Side-chain substitutions in a minibinder against a GIY-YIG protein

The target is a GIY-YIG domain-containing protein from Actinomycetota.

Target sequence: MPDPATYRPAPGSIPVEPGVYRFRDAHGRVIYVGKAKSLRSRLTSYFADVAHLHPRTRQMVTTAAKVEWTVVNTEVEALQLEYNWIKEFDPRFNVRYRDDKSYPALAVTLNEEFPG

Starting binder: SALERLKKLVKEVLNGYLKGSMDEDEAVDLILQDLAEVFIIYRSQILEIERALRKAIEKMKSAKGVSIRYENGIAYIRFSPNIEIFFPVKPKNQ

The predicted pose of the binder on its target:
């Protein structure tokens, strides 16, 4: 399995802006796509302590041999680009989301109850 | 059952977050992956689910009270007695 240190980007080379990133294996296949509010914060976290990553995350990072990214301007742009790359590459470590042109009304709420 | 397995996986992630072994971004990503193994997640829902997850996990202090249920086309994740999120979904493979 590749050692993540062999492909770890220098932290100063990673932009602080929001963006979308993708991990590739040694054969050039995209195996994971993600998005981040800060590319530097998110990408640094993958490499800071690989042995203590969650097992699923560690499996992806230790399977990869390259990571690359692009900066975006907004969360919506990040989601769109992430979706397009997932659809294009079918990365084995990503789950698939459904695309819909007309989506149901979303009701996402935090409930807080007073002591009764 | 699929919901019991989902609850176990989500609690594992949340415990890792609470003890500092992963950051909020990783926890949100992993929970969303766990949800998508059981439910069909629509692209239009992702930002709202992520925002709700972030708010819930920032407020929680323990994963002990975590429970997950599915009723009438709506998934509910209770993080504590006072913190619950919910969203419409369909079970996978139906």
């Amino acid at each position: 399995m590749p050692d993540p240190a062999t492909y770890r980007p220098a932290p100063g080379s990673i932009p602080v802006e929001p963006g979308v990133y993708r991990f590739r294996d040694a054969h050039g296949r995209v195996i994971y796509v993600g998005k981040a509010k800060s590319l530097r914060s998110r990408l640094t976290s993958y490499f800071a302590d690989v042995a203590h990553l969650h097992p699923r995350t560690r499996q992806m990072v230790t399977t990869a041999a390259k990571v690359e990214w692009t900066v975006v301007n907004t969360e919506v742009e990040a989601l769109q680009l992430e979706y397009n790359w997932i659809k294009e590459f079918d990365p084995r470590f990503n789950v698939r989301y459904r695309d819909d042109k007309s989506y149901p009304a979303l009701a996402v709420t935090l409930n807080e109850e007073f002591p009764g | 059952s699929a919901l019991e397995r989902l609850k176990k996986l989500v609690k594992e992630v949340l415990n890792g977050y609470l003890k500092g072994s992963m950051d909020e971004d990783e926890a949100v990503d992993l929970i969303l992956q766990d949800l998508a193994e059981v439910f069909i997640i629509y692209r239009s829902q992702i930002l709202e689910i992520e925002r709700a997850l972030r708010k819930a996990i920032e407020k929680m202090k323990s994963a002990k009270g975590v429970s997950i249920r599915y009723e009438n086309g709506i998934a509910y994740i209770r993080f504590s007695p006072n913190i619950e999120i919910f969203f419409p979904v369909k079970p996978k493979n139906q």

However believable they look, all structures and binding effects here are computed, not measured.

The first variant puts Leu30Tyr + Gln33Trp into the binder's second helix. Leu30 rests against target His54 and Arg56, while Gln33 only grazes target Tyr32, Arg56, Phe93 and Val95. Predicted affinity falls, so the starting sequence remains the working design. No reliable binding geometry emerges; two bulky rings may crowd this surface.

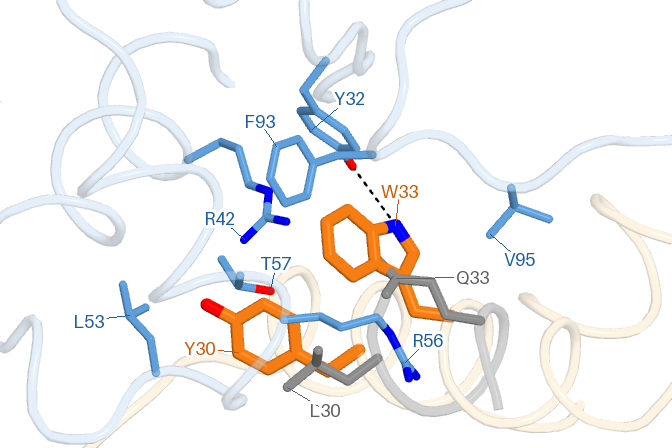
Leu30Tyr + Gln33Trp near target Tyr32, Arg56 and Val95, with old side chains gray, new ones orange and target residues blue. In every panel, a dashed line is a polar contact in that particular model; the description keeps to bonds found in a majority of the models.

Ile40Asn + Glu50Ala changes a loop residue lying against target Arg98 and a third-helix residue salt-bridged to target Lys35. Predicted binding is greatly reduced. The binder cannot be placed with confidence, and although the missing salt bridge is a plausible cause, the pair does not isolate it.

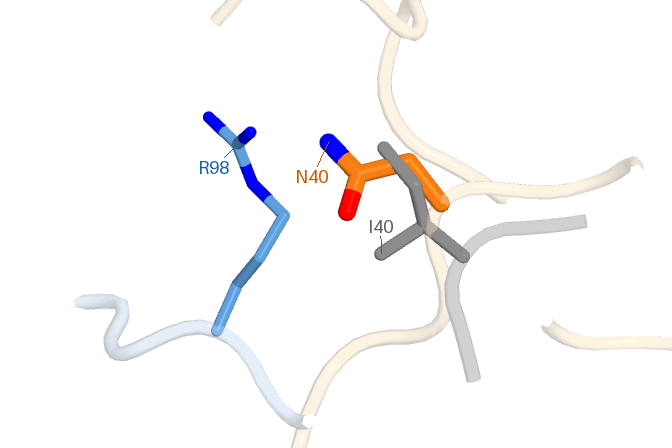
Ile40Asn beside target Arg98.

Gln33Trp + Tyr42Asp alters the lightly engaged Gln33 and a loop tyrosine touching target Arg98 and Asp100. This is predicted to destabilize the complex. With the geometry uncertain, contacts cannot tell us which substitution is responsible.

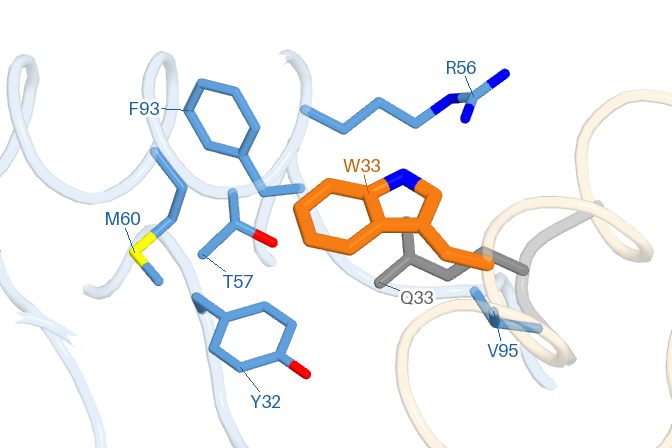
Gln33Trp among target Tyr32, Arg56, Phe93 and Val95.

Leu47Ser replaces a third-helix leucine that sits against target Glu75 and Leu79. The variant is inferior by the score. There is no dependable model of the complex, but serine presumably covers less of this patch.

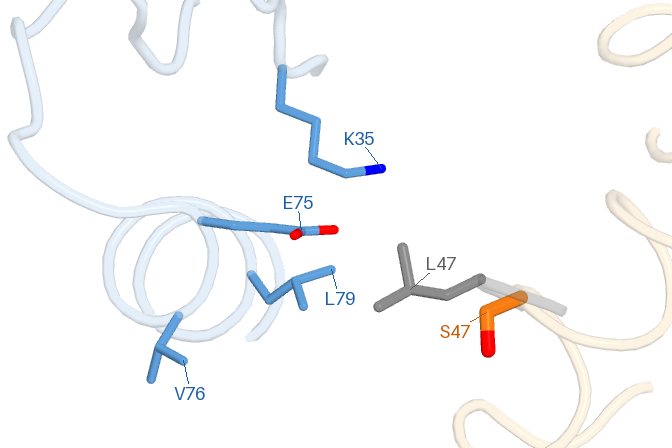
Leu47Ser with target Glu75, Val76 and Leu79.

Arg43Tyr acts at the start of the third helix. The arginine contacts target Leu79 and Tyr83, hydrogen-bonds to Gln80, forms a salt bridge with Asp99 and shares a backbone hydrogen bond with Arg98. Predicted affinity rises sharply, and this becomes the working design. Tyrosine keeps the backbone bond and nestles among target Leu79, Tyr83, Tyr97 and Arg98. An aromatic ring apparently suits this largely hydrophobic patch enough to outweigh losing arginine's polar contacts and the salt bridge from binder Asp23 to target Arg42.

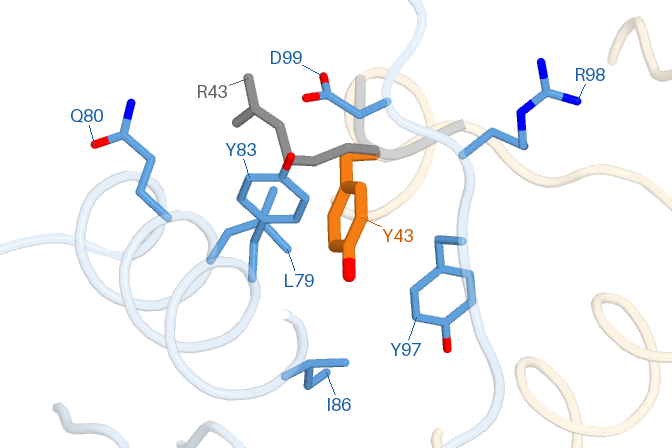
Arg43Tyr among target Leu79, Tyr83, Tyr97 and Arg98.

Ile85Met + Phe86Lys lies in the binder's third strand, where Ile85 brushes target Thr109 and Leu110 and Phe86 leans on Thr109. Predicted binding is improved, and both substitutions are kept. Met85 reaches target Leu110, and Lys86 forms a backbone hydrogen bond with target Thr109. Better strand pairing may explain the gain, though neither substitution can be credited alone.

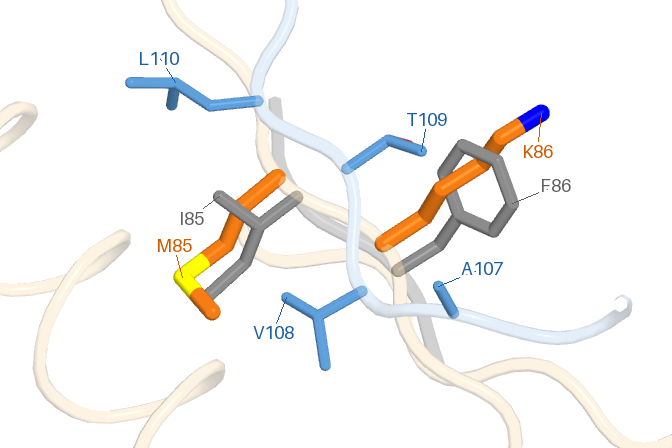
Ile85Met + Phe86Lys alongside target Ala107 through Leu110.

Leu47Ser is tried on this new background, where the leucine touches target Glu75, Val76 and Leu79. Predicted affinity drops. Serine hydrogen-bonds to Glu75, which seems a poor exchange for leucine's nonpolar packing.

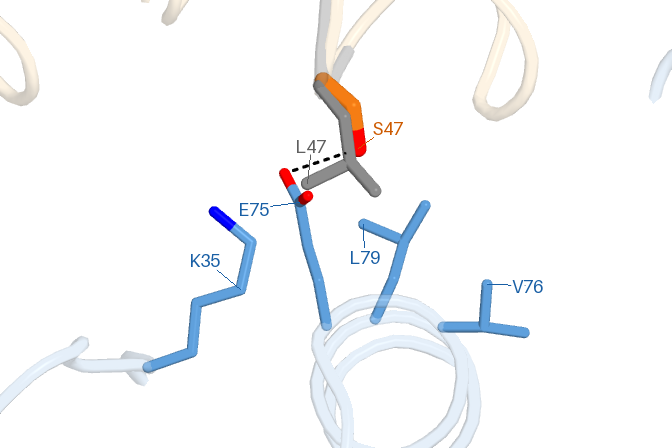
Leu47Ser facing target Lys35, Glu75, Val76 and Leu79.

Ser21Asn changes a loop residue that scarcely reaches target His52. Predicted binding is essentially unchanged, and serine stays. Asparagine is equally peripheral, and a lost contact between binder Tyr43 and target Arg98 has no evident cost.

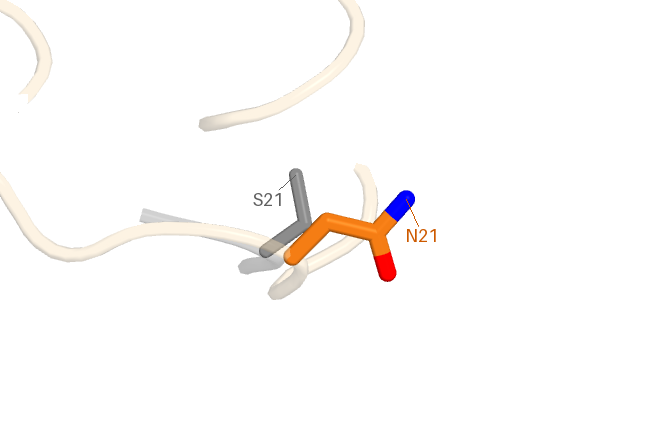
Ser21Asn, with no target residue close enough to draw.

Next is Tyr43Asp + Asn82Glu. Tyr43 sits among target Leu79, Tyr83, Tyr97, Arg98 and Asp99, while loop residue Asn82 touches and hydrogen-bonds to target Glu113. The pair is predicted to destabilize the complex severely. Asp43 hydrogen-bonds to target Tyr83 but gives up most of the ring's packing and brings a negative charge near Asp99. Glu82 retains only the bond between backbones. Lost packing and repulsion probably both contribute.

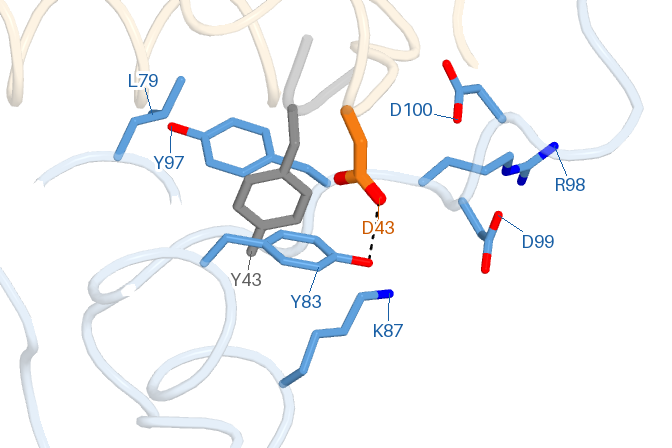
Tyr43Asp near target Leu79, Tyr83, Tyr97 and Asp99.

Lys86His swaps the strand residue whose backbone pairs with target Thr109. By the score it is about a tie, so lysine remains. Histidine preserves that bond and adds some packing on Thr109, suggesting that the backbone matters more here than the choice between these side chains.

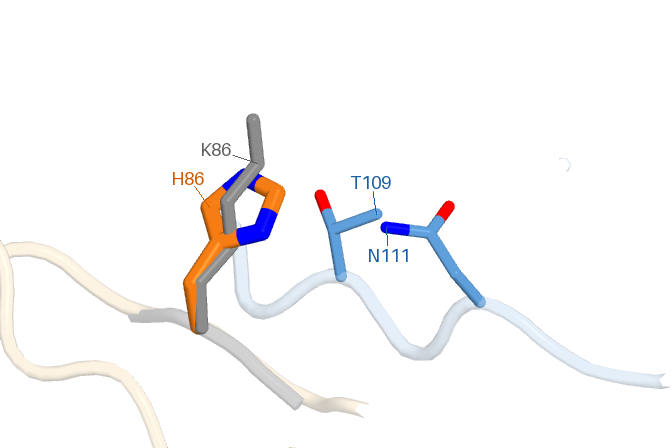
Lys86His beside target Thr109 and Asn111.

In Asp34Asn + Ile41Met, the original aspartate forms a salt bridge with target Arg56, and the loop isoleucine lies on target Tyr97 with its backbone bonded to Arg98. Predicted affinity falls steeply. Asn34 finds no steady partner, Met41 keeps only the backbone bond, and the binder shifts, losing contacts with target His54. Either original residue, or both, may help hold it in position.

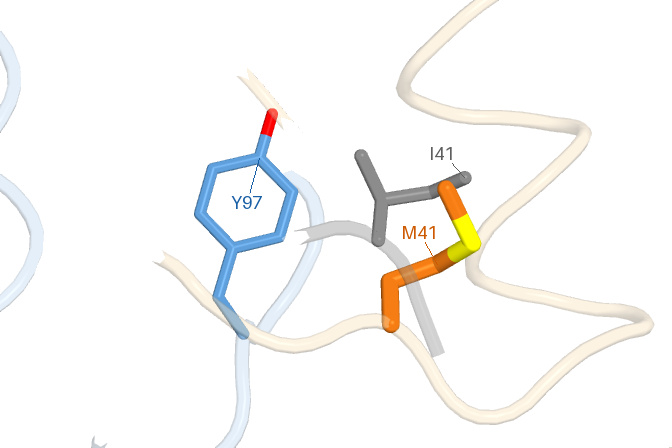
Ile41Met next to target Tyr97.

Glu26Arg reverses the charge of a second-helix residue that hydrogen-bonds to target Thr57 and the backbone of His54. The result is far inferior by the score. Arginine bonds to target Tyr46 instead and lies close to the positive Arg42, while neighboring packing is lost. The site seems to need a hydrogen-bond acceptor, a role arginine's side chain cannot fill.

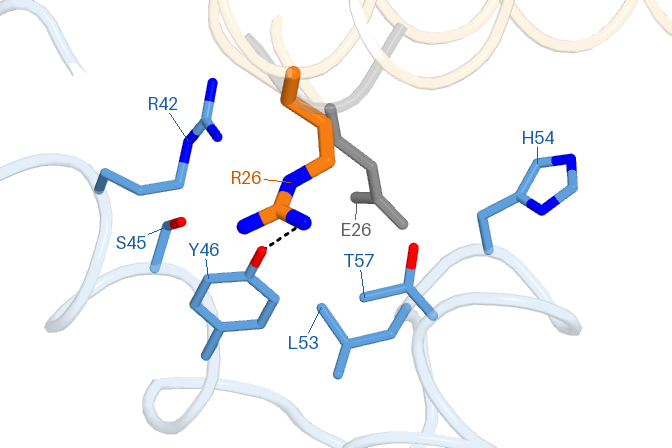
Glu26Arg among target Arg42, Tyr46, His54 and Thr57.

Tyr43Phe + Asn82Gln removes the hydroxyl from the ring facing target Leu79, Tyr83 and Tyr97, and lengthens the amide beside target Glu113. Predicted binding is reduced. Phe43 touches target Leu79, Gln80 and Tyr83 but no longer Tyr97; Gln82 gains contact with target Pro115 but loses a hydrogen bond to Glu113. The hydroxyl may help seat the ring, although the cost could equally lie at position 82.

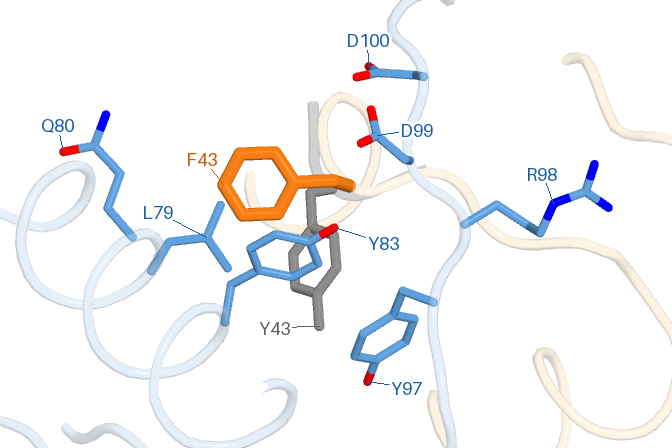
Tyr43Phe with target Leu79, Gln80, Tyr83 and Tyr97.

Ile40Asn + Tyr42Glu changes two loop residues that contact target Arg98, with Tyr42 also meeting target Asp100. The combination is predicted to stabilize the complex and joins the working design. Asn40 still touches Arg98, while Glu42 hydrogen-bonds to the target's Ser102 side chain and the backbone of Ser102 and Tyr103. Binder Ser44 and Gln45 also engage target Tyr103. This network plausibly outweighs the like charge of target Asp100. Since Ile40Asn is tolerated here, Glu50Ala becomes the likelier culprit in the earlier pair, though the backgrounds differ.

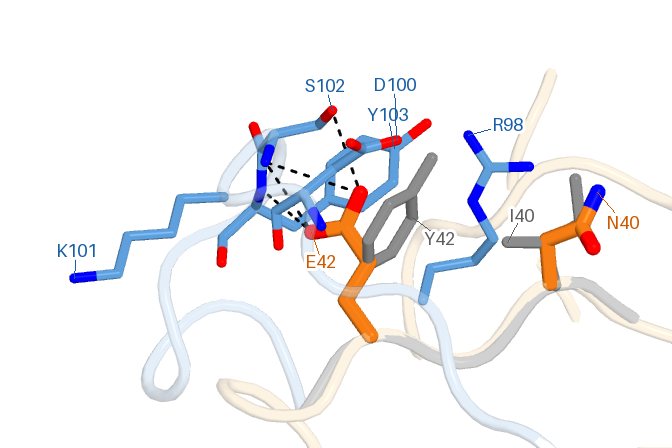
Ile40Asn + Tyr42Glu against target Arg98, Asp100, Ser102 and Tyr103.

Arg54Met removes a third-helix positive charge lying near target Lys37. Predicted affinity falls a long way. Methionine hardly reaches Lys37, and the contacts do not explain the loss, since relieving repulsion would ordinarily help.

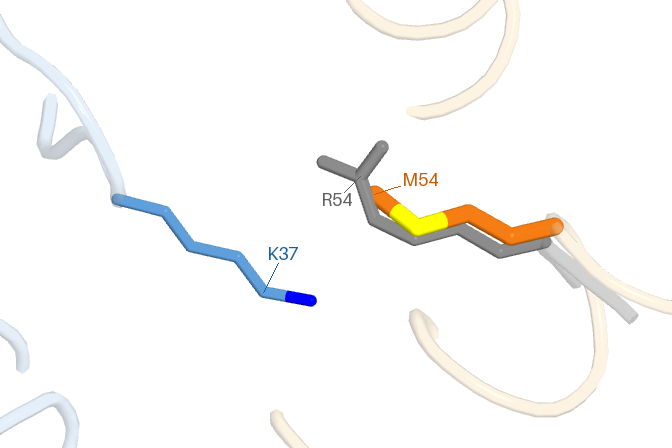
Arg54Met near target Lys37.

Leu30Trp + Met85Leu replaces the leucine on target His54 and Arg56 and a methionine that now only skims target Val108 through Leu110. Predicted binding is strongly reduced. Trp30 hydrogen-bonds to target Thr57 but leaves His54, and binder Glu26 loses its bond to that histidine's backbone. Leu85 remains marginal, so disruption by the large indole is the likelier cause.

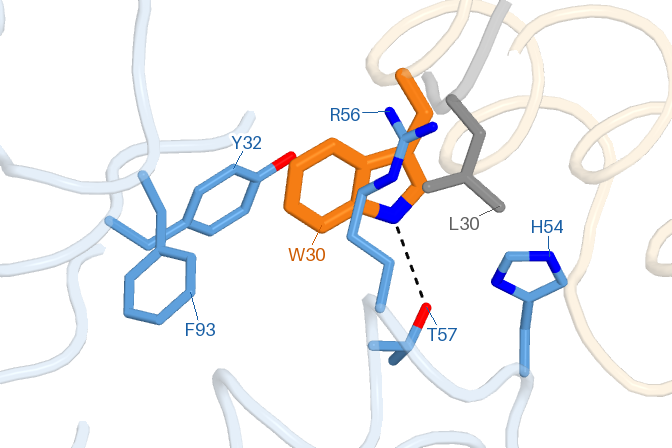
Leu30Trp among target His54, Arg56 and Thr57.

Ser21Tyr puts a ring at the loop position just within reach of target His52. Predicted affinity holds about level, and the substitution is not kept. Tyrosine also only grazes His52, consistent with a position on the rim of the interface.

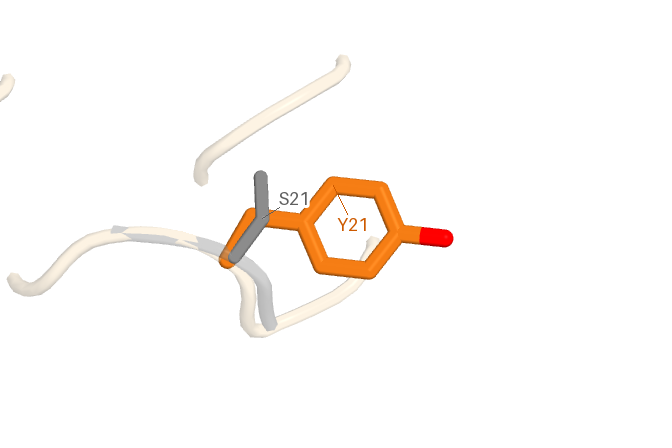
Ser21Tyr, with no target residue near enough to show.

Tyr43Asp + Glu84Gln changes the ring seated on target Leu79, Tyr83 and Tyr97, and a strand residue whose backbone pairs with target Asn111. The variant scores far below the working design. It yields no trustworthy placement, but both variants containing Asp43 fare badly, which points toward loss of the ring.

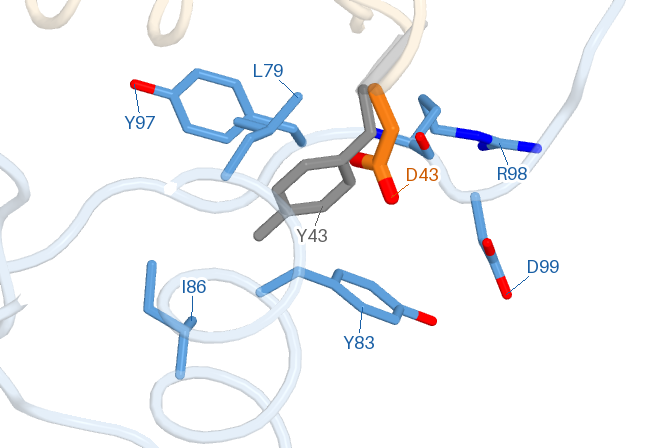
Tyr43Asp overlaid on the working design's pose, near target Leu79, Tyr83, Tyr97 and Asp99.

The best design overall carries Ile40Asn + Tyr42Glu + Arg43Tyr + Ile85Met + Phe86Lys. It is far superior to the start by the score, and its interface is predicted with confidence.

Final binder: SALERLKKLVKEVLNGYLKGSMDEDEAVDLILQDLAEVFNIEYSQILEIERALRKAIEKMKSAKGVSIRYENGIAYIRFSPNIEMKFPVKPKNQ

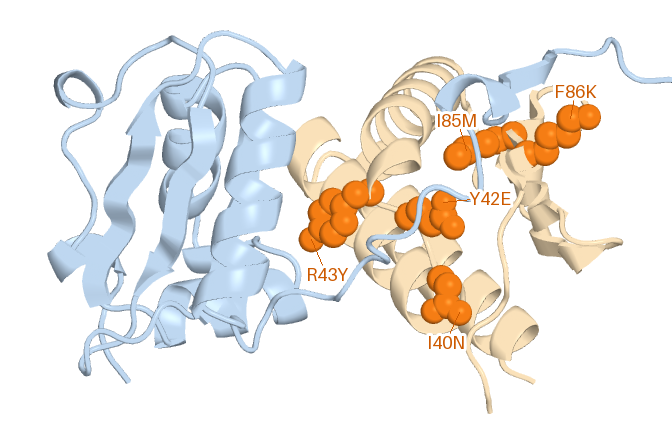
The final complex, with the target pale blue, the binder pale orange and the substituted side chains as orange spheres.

For this target, the predictions most clearly favor tyrosine at binder position 43, against target Leu79, Tyr83 and Tyr97, with a nonpolar leucine beside it at 47. They also favor glutamate at 26, accepting hydrogen bonds from target His54 and Thr57, and, for unclear reasons, arginine over methionine at 54.

Paired substitutions give less direct support to binder Glu42, alongside Asn40, bonding to target Ser102 and Tyr103, and to Met85 with Lys86 in a strand that pairs with the target's backbone. They also suggest keeping binder Ile41 on target Tyr97, and binder Asp34 and Glu50 opposite target Arg56 and Lys35. Binder position 21 looks permissive, and 86 accepts histidine. The changes to avoid in the binder, as modelled, are arginine at 26, serine at 47 and, probably, aspartate at 43 and bulky aromatics at 30 or 33.